# Shaping a nanobody against a streptococcal TetR protein

Our target is a *Streptococcus criceti* protein containing a Firmicutes-type TetR transcriptional regulator C-terminal domain. The site is mostly helical, mixing hydrophobic side chains with polar and acidic ones.

Here is the target: MEEACRPVAKDLSHITPAENRLFLNNILHAVDHNRFIIHQLLTSQPASFSAAFHQMIVTTNLEGSHEHGLTIDPASIHIFSGAIVSFVNYWLLDTNLSLEKAQEKLFATIGNLRLT

And here is our starting nanobody: QVQLQESGGGLVQAGGSLRLSCAASGSILIIFSMDWDRQAPGKQRELVATIIFNSLIFYADSVKGRFTISRDNAKNTVYLQMNSLKPEDTAVYYCNAFISISYPSFENYWGQGTQVTVSS

Structure prediction before any mutation:
């Protein structure tokens, strides 16, 4: 698979909704992979969990965007991260949604958030 | 592109100690989690210890108080200090990690395993 399609040119220094979908799907997949442990941490040390998770999301996006020559708005990434952390609390503590349904719902809610 | 390499296994007498290492190599952007799992002959693989977001730690009940997971501040290496070892700890120990090598993906990687044998 060496013939990658050329991506569209960077669009106004934005992370696209397609890239948001991919990140959101991947982050929820990682949560689901570690579901038992994350559920334990959410119930025993919710403040520490939320802070660590938030920092990981912010760091991943800032380093990833720099690698691709994109500029991320700090306020937007903090809002994006906060929404993800809050959704994971809701998903794991208050619902029985499958990973697929959780991914669909999260993207429908915040997938179009502009991070630049 | 990412490789996980376990080391530090071996034969030890009951009551002894071993320290396992898992070194992650390659282009790594961030580590979501690193786990130690083990599998004894004829048994299912079980979680032993995990470190998530490079700071939050969880232990299986069977190892609490005897095993300690830690990370090197230089990053990309995780340790499992195993004290007060018992014959029941005999297993192949696997390192497992959920790692991002480039935005926006995370992928799961496994090491080859390292044998720990505890003699009575």
């Amino acid at each position: 698979m060496e013939e990658a399609c050329r991506p569209v040119a960077k669009d106004l220094s934005h992370i696209t909704p397609a890239e948001n979908r991919l990140f959101l799907n991947n982050i929820l997949h990682a949560v689901d992979h570690n579901r038992f442990i994350i559920h334990q941490l959410l119930t025993s040390q919710p403040a520490s969990f939320s802070a660590a998770f938030h920092q990981m999301i912010v760091t991943t996006n800032l380093e990833g965007s720099h690698e691709h020559g994109l500029t991320i708005d700090p306020a937007s990434i903090h809002i994006f991260s906060g929404a993800i952390v809050s959704f994971v609390n809701y998903w794991l503590l208050d619902t029985n949604l499958s990973l697929e349904k959780a991914q669909e719902k999260l993207f429908a809610t915040i997938g179009n958030l502009r991070l630049t | 592109q990412v490789q996980l390499q376990e080391s530090g296994g071996g034969l030890v007498q009951a009551g002894g100690s071993l320290r396992l290492s898992c070194a992650a190599s390659g282009s790594i952007l961030i580590i979501f989690s690193m786990d130690w799992d083990r599998q004894a002959p004829g048994k299912q693989r079980e979680l032993v210890a995990t470190i998530i977001f490079n700071s939050l730690i969880f232990y299986a009940d069977s190892v609490k108080g005897r095993f300690t997971i830690s990370r090197d501040n230089a990053k990309n290496t995780v340790y499992l200090q195993m004290n007060s070892l018992k014959p029941e700890d005999t297993a192949v120990y696997y390192c497992n990690a959920f790692i991002s090598i480039s935005y926006p993906s995370f992928e799961n990687y496994w090491g080859q395993g390292t044998q720990v044998t505890v003699s009575s």

Every structure and binding effect we discuss is computed, and none is measured. Numbering runs sequentially along each chain, with no antibody scheme. Replacements are always in the nanobody, and each variant builds on the current lead, the best design so far.

## The three binding loops

We begin with I30R/L56I/N108L. In CDR1, I30 rests on target M56 and T60; in CDR2, L56 meets target L41, S48, F49 and A52; in CDR3, N108 grazes target H33. Predicted affinity rises, and this becomes the current lead. R30 adds hydrogen bonds to target T59 and T60 and a salt bridge to E63, I56 keeps L41 and F49, and L108 settles against H33. Arginine plausibly suits this partly hydrophobic, partly acidic spot, but we cannot divide the credit.

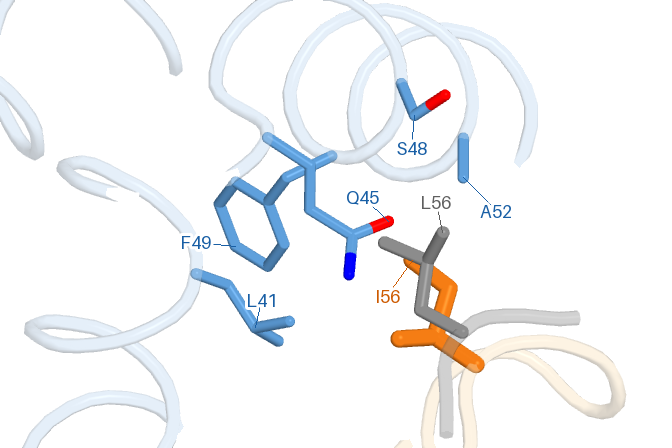
L56I beside target L41 and F49, with the old side chain gray, the new one orange and target residues blue. Throughout, dashed lines are the polar contacts of just the one model drawn; the text goes by what most predictions agree on, which may be fewer bonds.

Next comes F53I/F106N. Nanobody F53 lies against target F49, A52, F53 and M56, and F106 against target F23, I27 and T60. The variant comes out behind in the prediction. I53 keeps those partners, but N106 only brushes target N26, and the nanobody shifts. Lost hydrophobic packing is a likely cause.

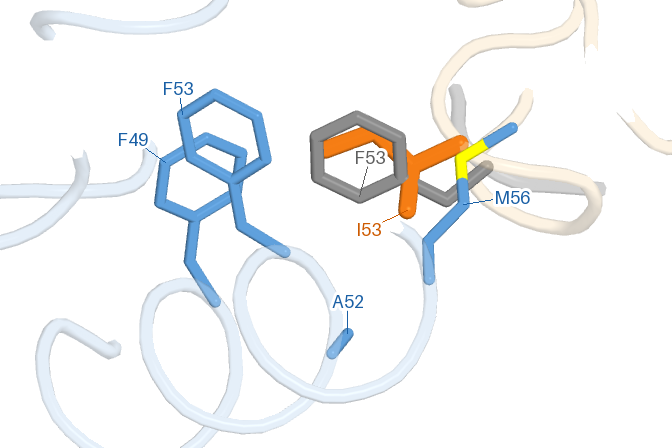
F53I among target F49, A52, F53 and M56.

Now take L29R/S102N. L29 touches target E63 and G64, while S102 has no lasting partner. This pair is expected to enhance affinity, so we carry both forward. R29 and R30 form salt bridges with target E67, and nanobody Y103 gains target T60 and S65. Charge pairing may help, although R30 gives up hydrogen bonds, and N102, still without a partner, could act indirectly.

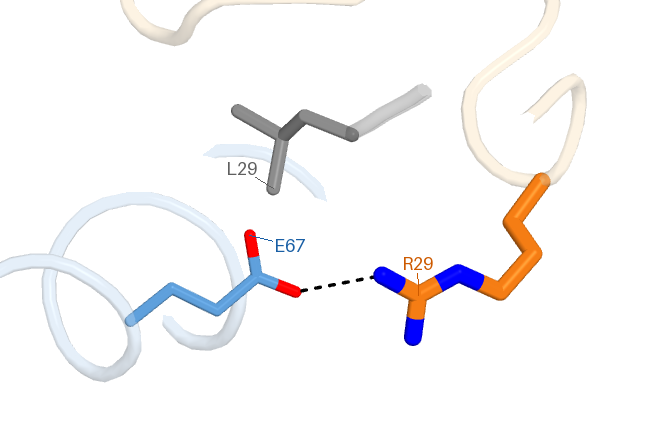
L29R near target E67, with the old binder laid onto the new pose.

## CDR3 and the surface around target F23

Consider Y103F/P104F/F106Y. Y103 hydrogen-bonds to target N61 amid L12, I15, T60, G64 and S65. P104 covers target E19, L22 and F23, and F106 supplements its packing with a backbone hydrogen bond to target N26. Predicted affinity falls sharply. Y106 bonds to target T60, but the N61 and N26 bonds disappear, and F104 misses F23. Even similar rings may disturb a closely fitted loop.

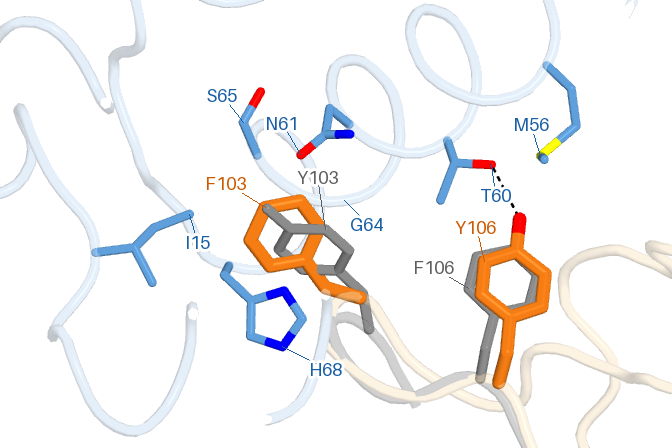
Y103F and F106Y near target I15, T60 and N61.

What about P104A/F106L, replacing two residues that both touch target F23? This comes out far behind in the prediction. The nanobody moves, leaving A104 at target L22 and N26, and L106 at N26 and I27. Neither reaches F23, suggesting that aromatic bulk, proline's rigidity or both hold the loop in place.

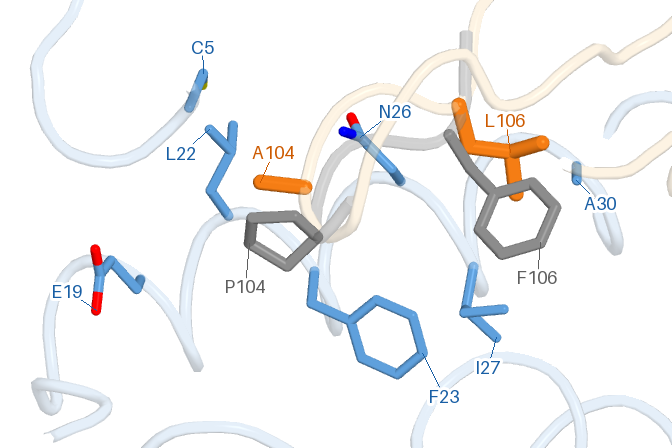
P104A and F106L near target L22, F23, N26 and I27.

## Around target H33 and N34

In S33G/L108D, the original serine hydrogen-bonds to target N34, and the leucine leans on target H33. The pair is expected to reduce affinity greatly. D108 bonds to H33, but G33 has no stable contact, and nanobody F32 loses target I27 and V31 as the pose changes. The new bond apparently cannot repay those losses.

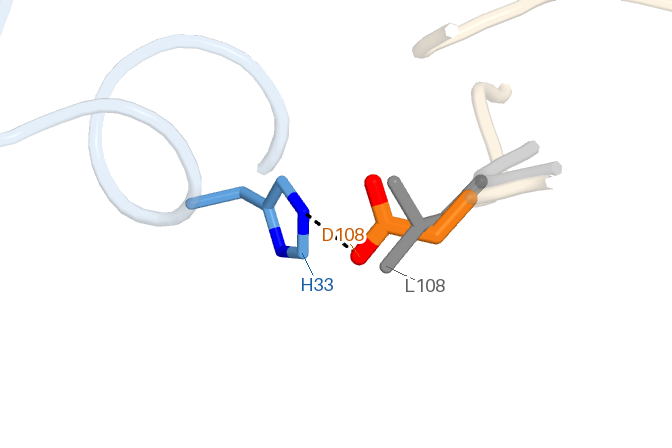
L108D beside target H33, with the old binder laid onto the new pose.

We turn to R30Y/F98D/F106Y. R30 contacts target T60 and E67, F98 covers target H29, A30 and H33, and F106 sits at target F23 and I27. Predicted affinity falls steeply. In a shifted pose, Y30 meets target M56, D98 bonds to H33 and N34, and Y106 touches only N26. Giving up a salt bridge and aromatic packing probably outweighs the added bonds.

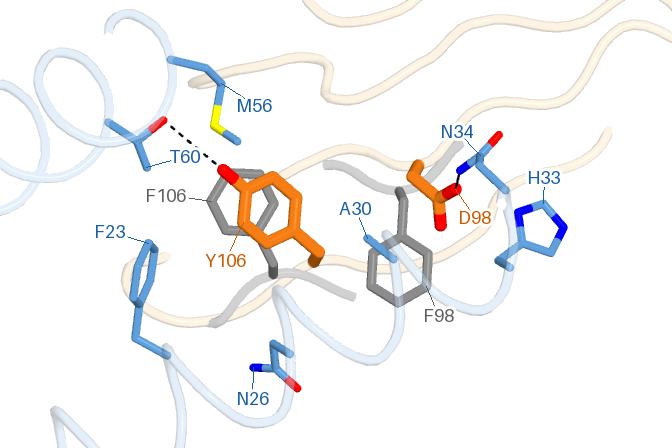
F98D and F106Y with target N26, H33 and N34.

F53Y/F98G/Y103F changes the rings facing target F49, H33 and N61, respectively. The prediction puts it far behind. No reliable binding arrangement emerges, so contacts cannot explain the result, though glycine removes an entire packing side chain.

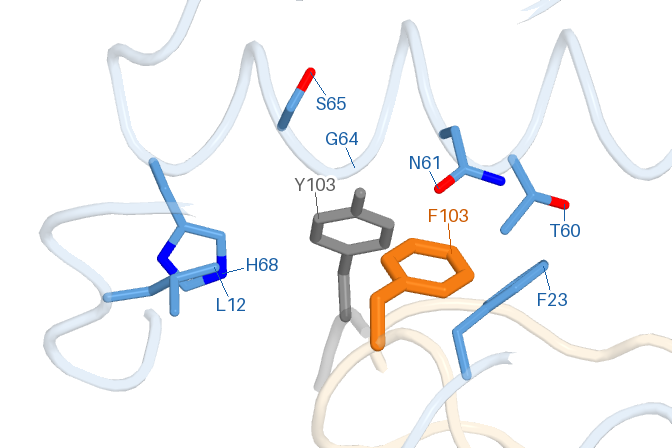
Y103F near target T60 and N61, with the variant laid onto the earlier design's pose.

## Along CDR3 and its neighbours

With N96V/P104K, we replace a hydrogen-bond partner of target H33 and the proline over target E19, L22 and F23. Predicted affinity falls a long way. V96 hardly reaches H33, and K104 retains only E19. A nearby opposite charge seems a poor substitute for the lost bond and packing.

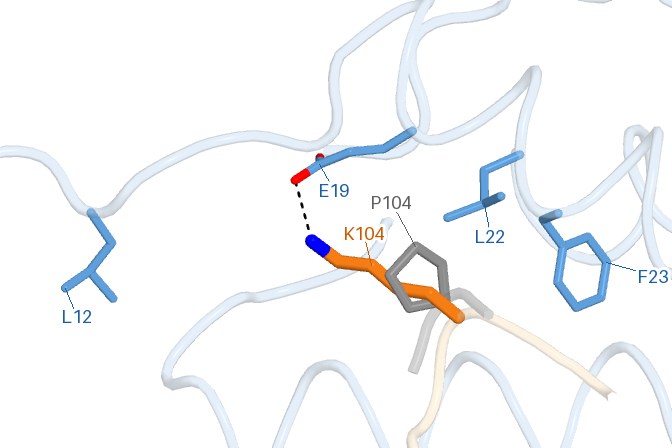
P104K beside target E19, L22 and F23.

Now F106L/L108D brings together replacements at the ring on target F23, I27 and T60 and the leucine on target H33. We see a large predicted fall in affinity. L106 touches only target N26 and I27, and D108 skims H29. Both positions probably lose useful nonpolar contact.

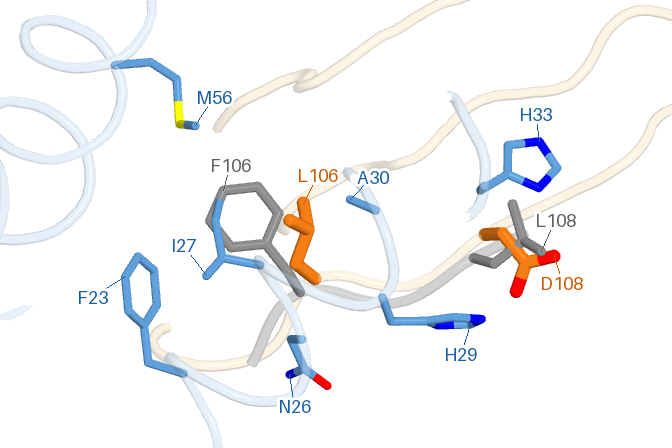
F106L and L108D with target I27, H29 and H33.

S55P/S105D alters two lightly engaged serines, S55 near target A52 and S105 near target L22 and N26. It is expected to reduce affinity substantially. P55 has no consistent partner, and D105 stays peripheral, so local contacts explain little. Nanobody Y103 does lose target L12 and T60, hinting at an indirect effect.

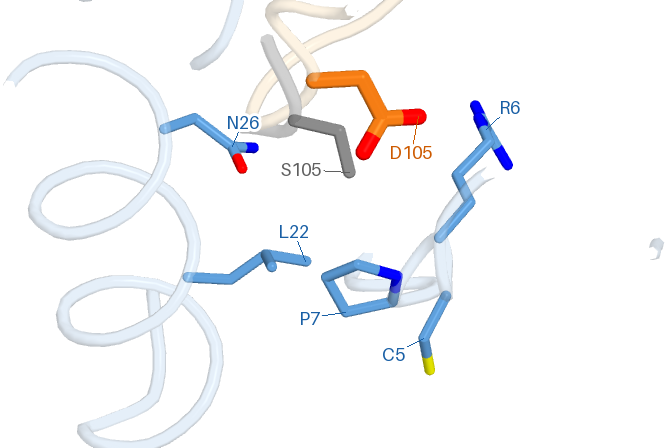
S105D near target R6, L22 and N26.

## Facing target T60 to E67

Next is R30K/F58N/S105Y. R30 contacts target T60 and E67, F58 rests on target I37, and S105 grazes target L22 and N26. Predicted affinity falls. K30 pairs with target E63, N58 keeps I37, and Y105 reaches R6 and L22, while nanobody P104 loses E19. These reasonable-looking contacts offer no clear cause.

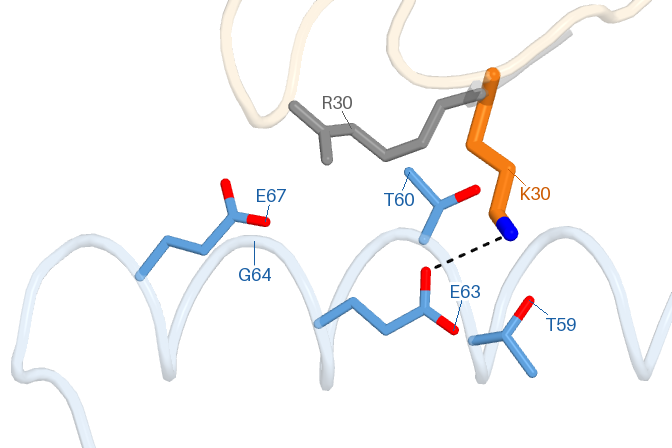
R30K among target T59, T60, E63 and E67.

In F58P/N96S/Y103P, the outgoing residues touch target I37, H33 and the surface around N61, respectively. This variant lands far behind in the prediction. P58 keeps I37 and S96 still bonds to H33, but P103 touches only target E63. Losing tyrosine's broad contact is a likely cost, and either proline could strain the backbone.

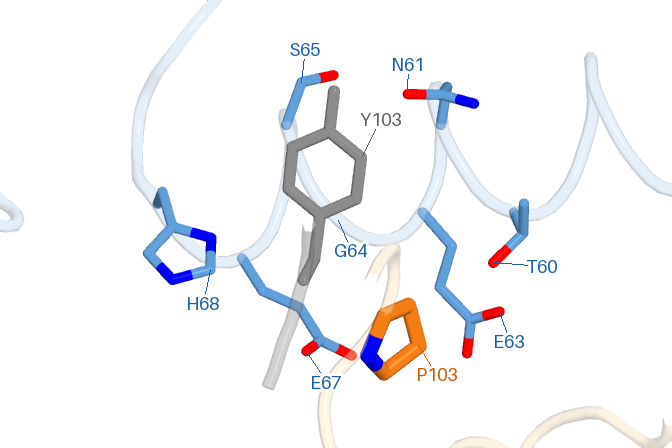
Y103P near target N61, E63 and G64.

How about R30F/Y103F, at the salt bridge to target E67 and the hydrogen bond to target N61? Modelled affinity falls markedly. F30 meets target M56, and F103 keeps just N61 and G64, without the bond. Hydrophobic rings alone seem insufficient for this polar stretch.

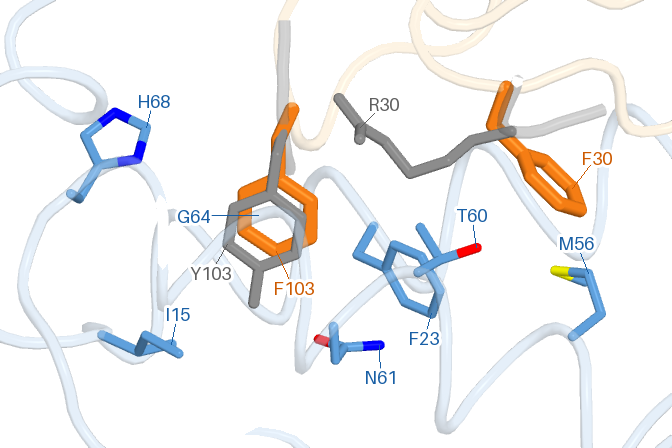
R30F and Y103F with target M56, N61 and G64.

## The hydrophobic centre and its borders

R30H/F53N/F106I replaces the arginine at target T60 and E67 and the rings on target F49 and F23. It is expected to reduce affinity severely. The nanobody cannot be placed with confidence, so blaming lost aromatic packing or charge remains a guess.

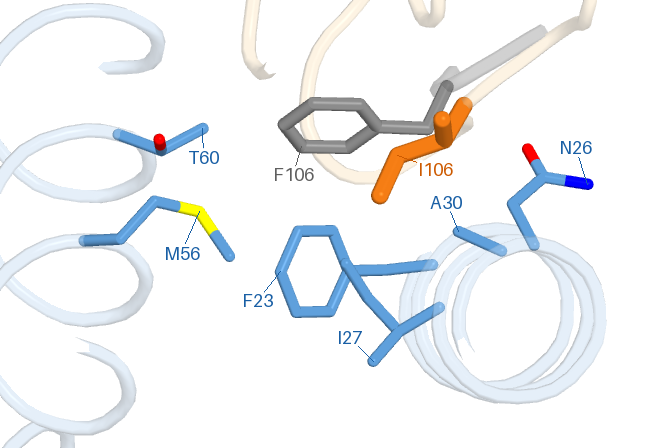
F106I near target F23 and I27, with the variant laid onto the earlier design's pose.

In D35Y/F106V, the aspartate lightly contacts target H33 and N34, while the phenylalanine spans target F23, I27 and T60. The pair comes out far behind in the prediction. Without a dependable pose, we can only suspect crowding by tyrosine or a gap left by valine.

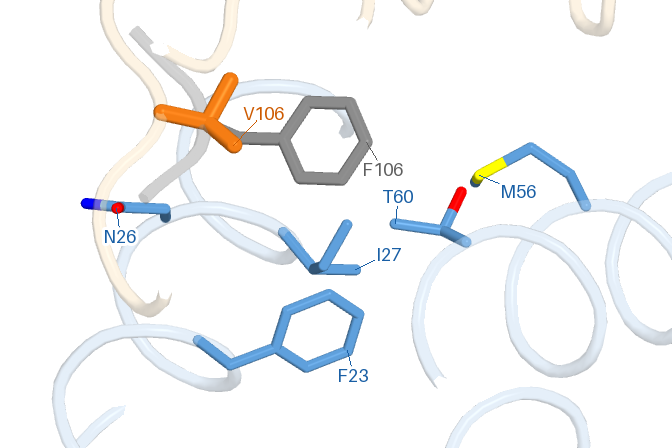
F106V near target F23, I27 and T60, with the variant laid onto the earlier design's pose.

Then we have R29L/F58V. R29 pairs with target E67, and F58 lies on target I37. Predicted affinity rises, and both replacements enter the current lead. L29 returns to target E63 and G64, and V58 keeps I37. Nanobody R30 trades E67 for E63, regaining target M56 and its hydrogen bond to T60. That arrangement may help, but both directions of the swap at position 29 accompany gains, so we cannot call leucine superior.

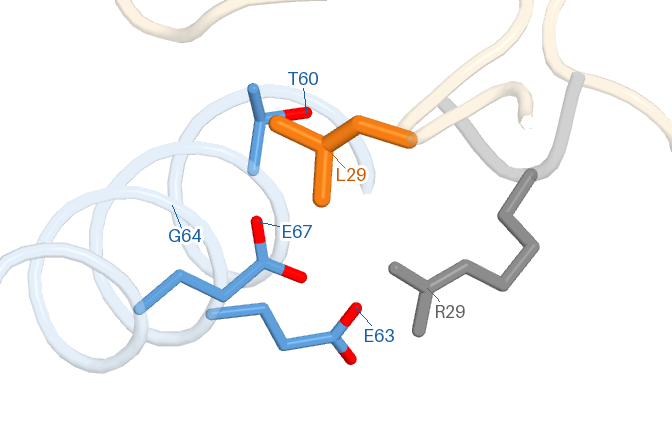
R29L beside target E63, G64 and E67.

Consider F32L/F53Y. F32 nestles among target I27, A30, V31, I38, F53 and M56, and nanobody F53 meets target F49, A52, F53 and M56. Predicted affinity falls heavily. There is no trustworthy pose to inspect, but a smaller side chain and an added hydroxyl may both fit this hydrophobic centre poorly.

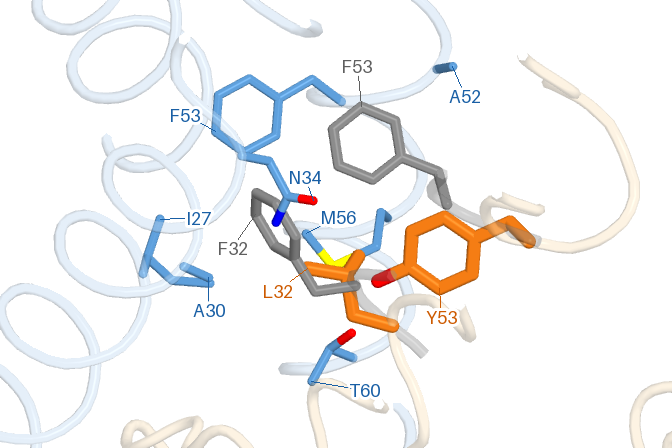
F32L and F53Y near target I27, F53 and M56, with the variant laid onto the earlier design's pose.

## The whole interface

Our best design comes from the R29L/F58V variant. Relative to the start, it carries I30R/L56I/F58V/S102N/N108L and comes out far ahead in the prediction, with a confidently modelled interface.

Here is its sequence: QVQLQESGGGLVQAGGSLRLSCAASGSILRIFSMDWDRQAPGKQRELVATIIFNSIIVYADSVKGRFTISRDNAKNTVYLQMNSLKPEDTAVYYCNAFISINYPSFELYWGQGTQVTVSS

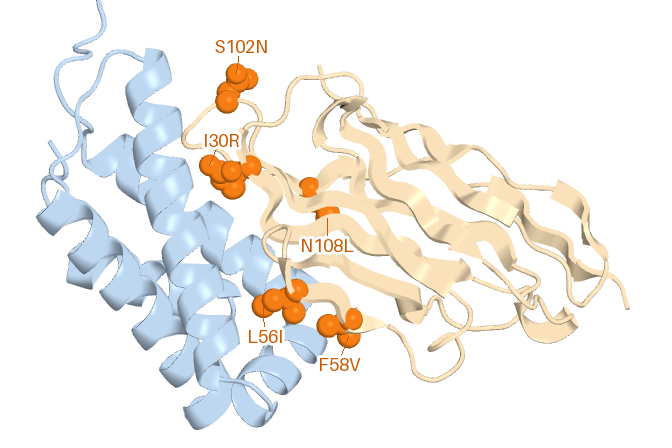
The final complex, with the target pale blue, the nanobody pale orange and side chains that differ from the start as orange spheres.

So what does this target want? Replacements always arrive together, so each position's role is an inference. The predictions favor phenylalanines at nanobody positions 32, 53 and 106, covering the hydrophobic surface around target F23, I27, F49 and M56, and at 98, beside target A30 and H33. They also favor nanobody P104 against target L22 and F23, and Y103 hydrogen-bonded to target N61.

At the borders, they favor arginine at nanobody position 30 near the target's glutamates, leucine at 108 on target H33, and polar S33 and N96 bonding to target N34 and H33. Aliphatic side chains appear sufficient at nanobody positions 56 and 58. What the predictions disfavor are combinations that shrink the central rings or make them more polar, strip the hydroxyl from Y103, or put aspartate at nanobody positions 98, 105 or 108.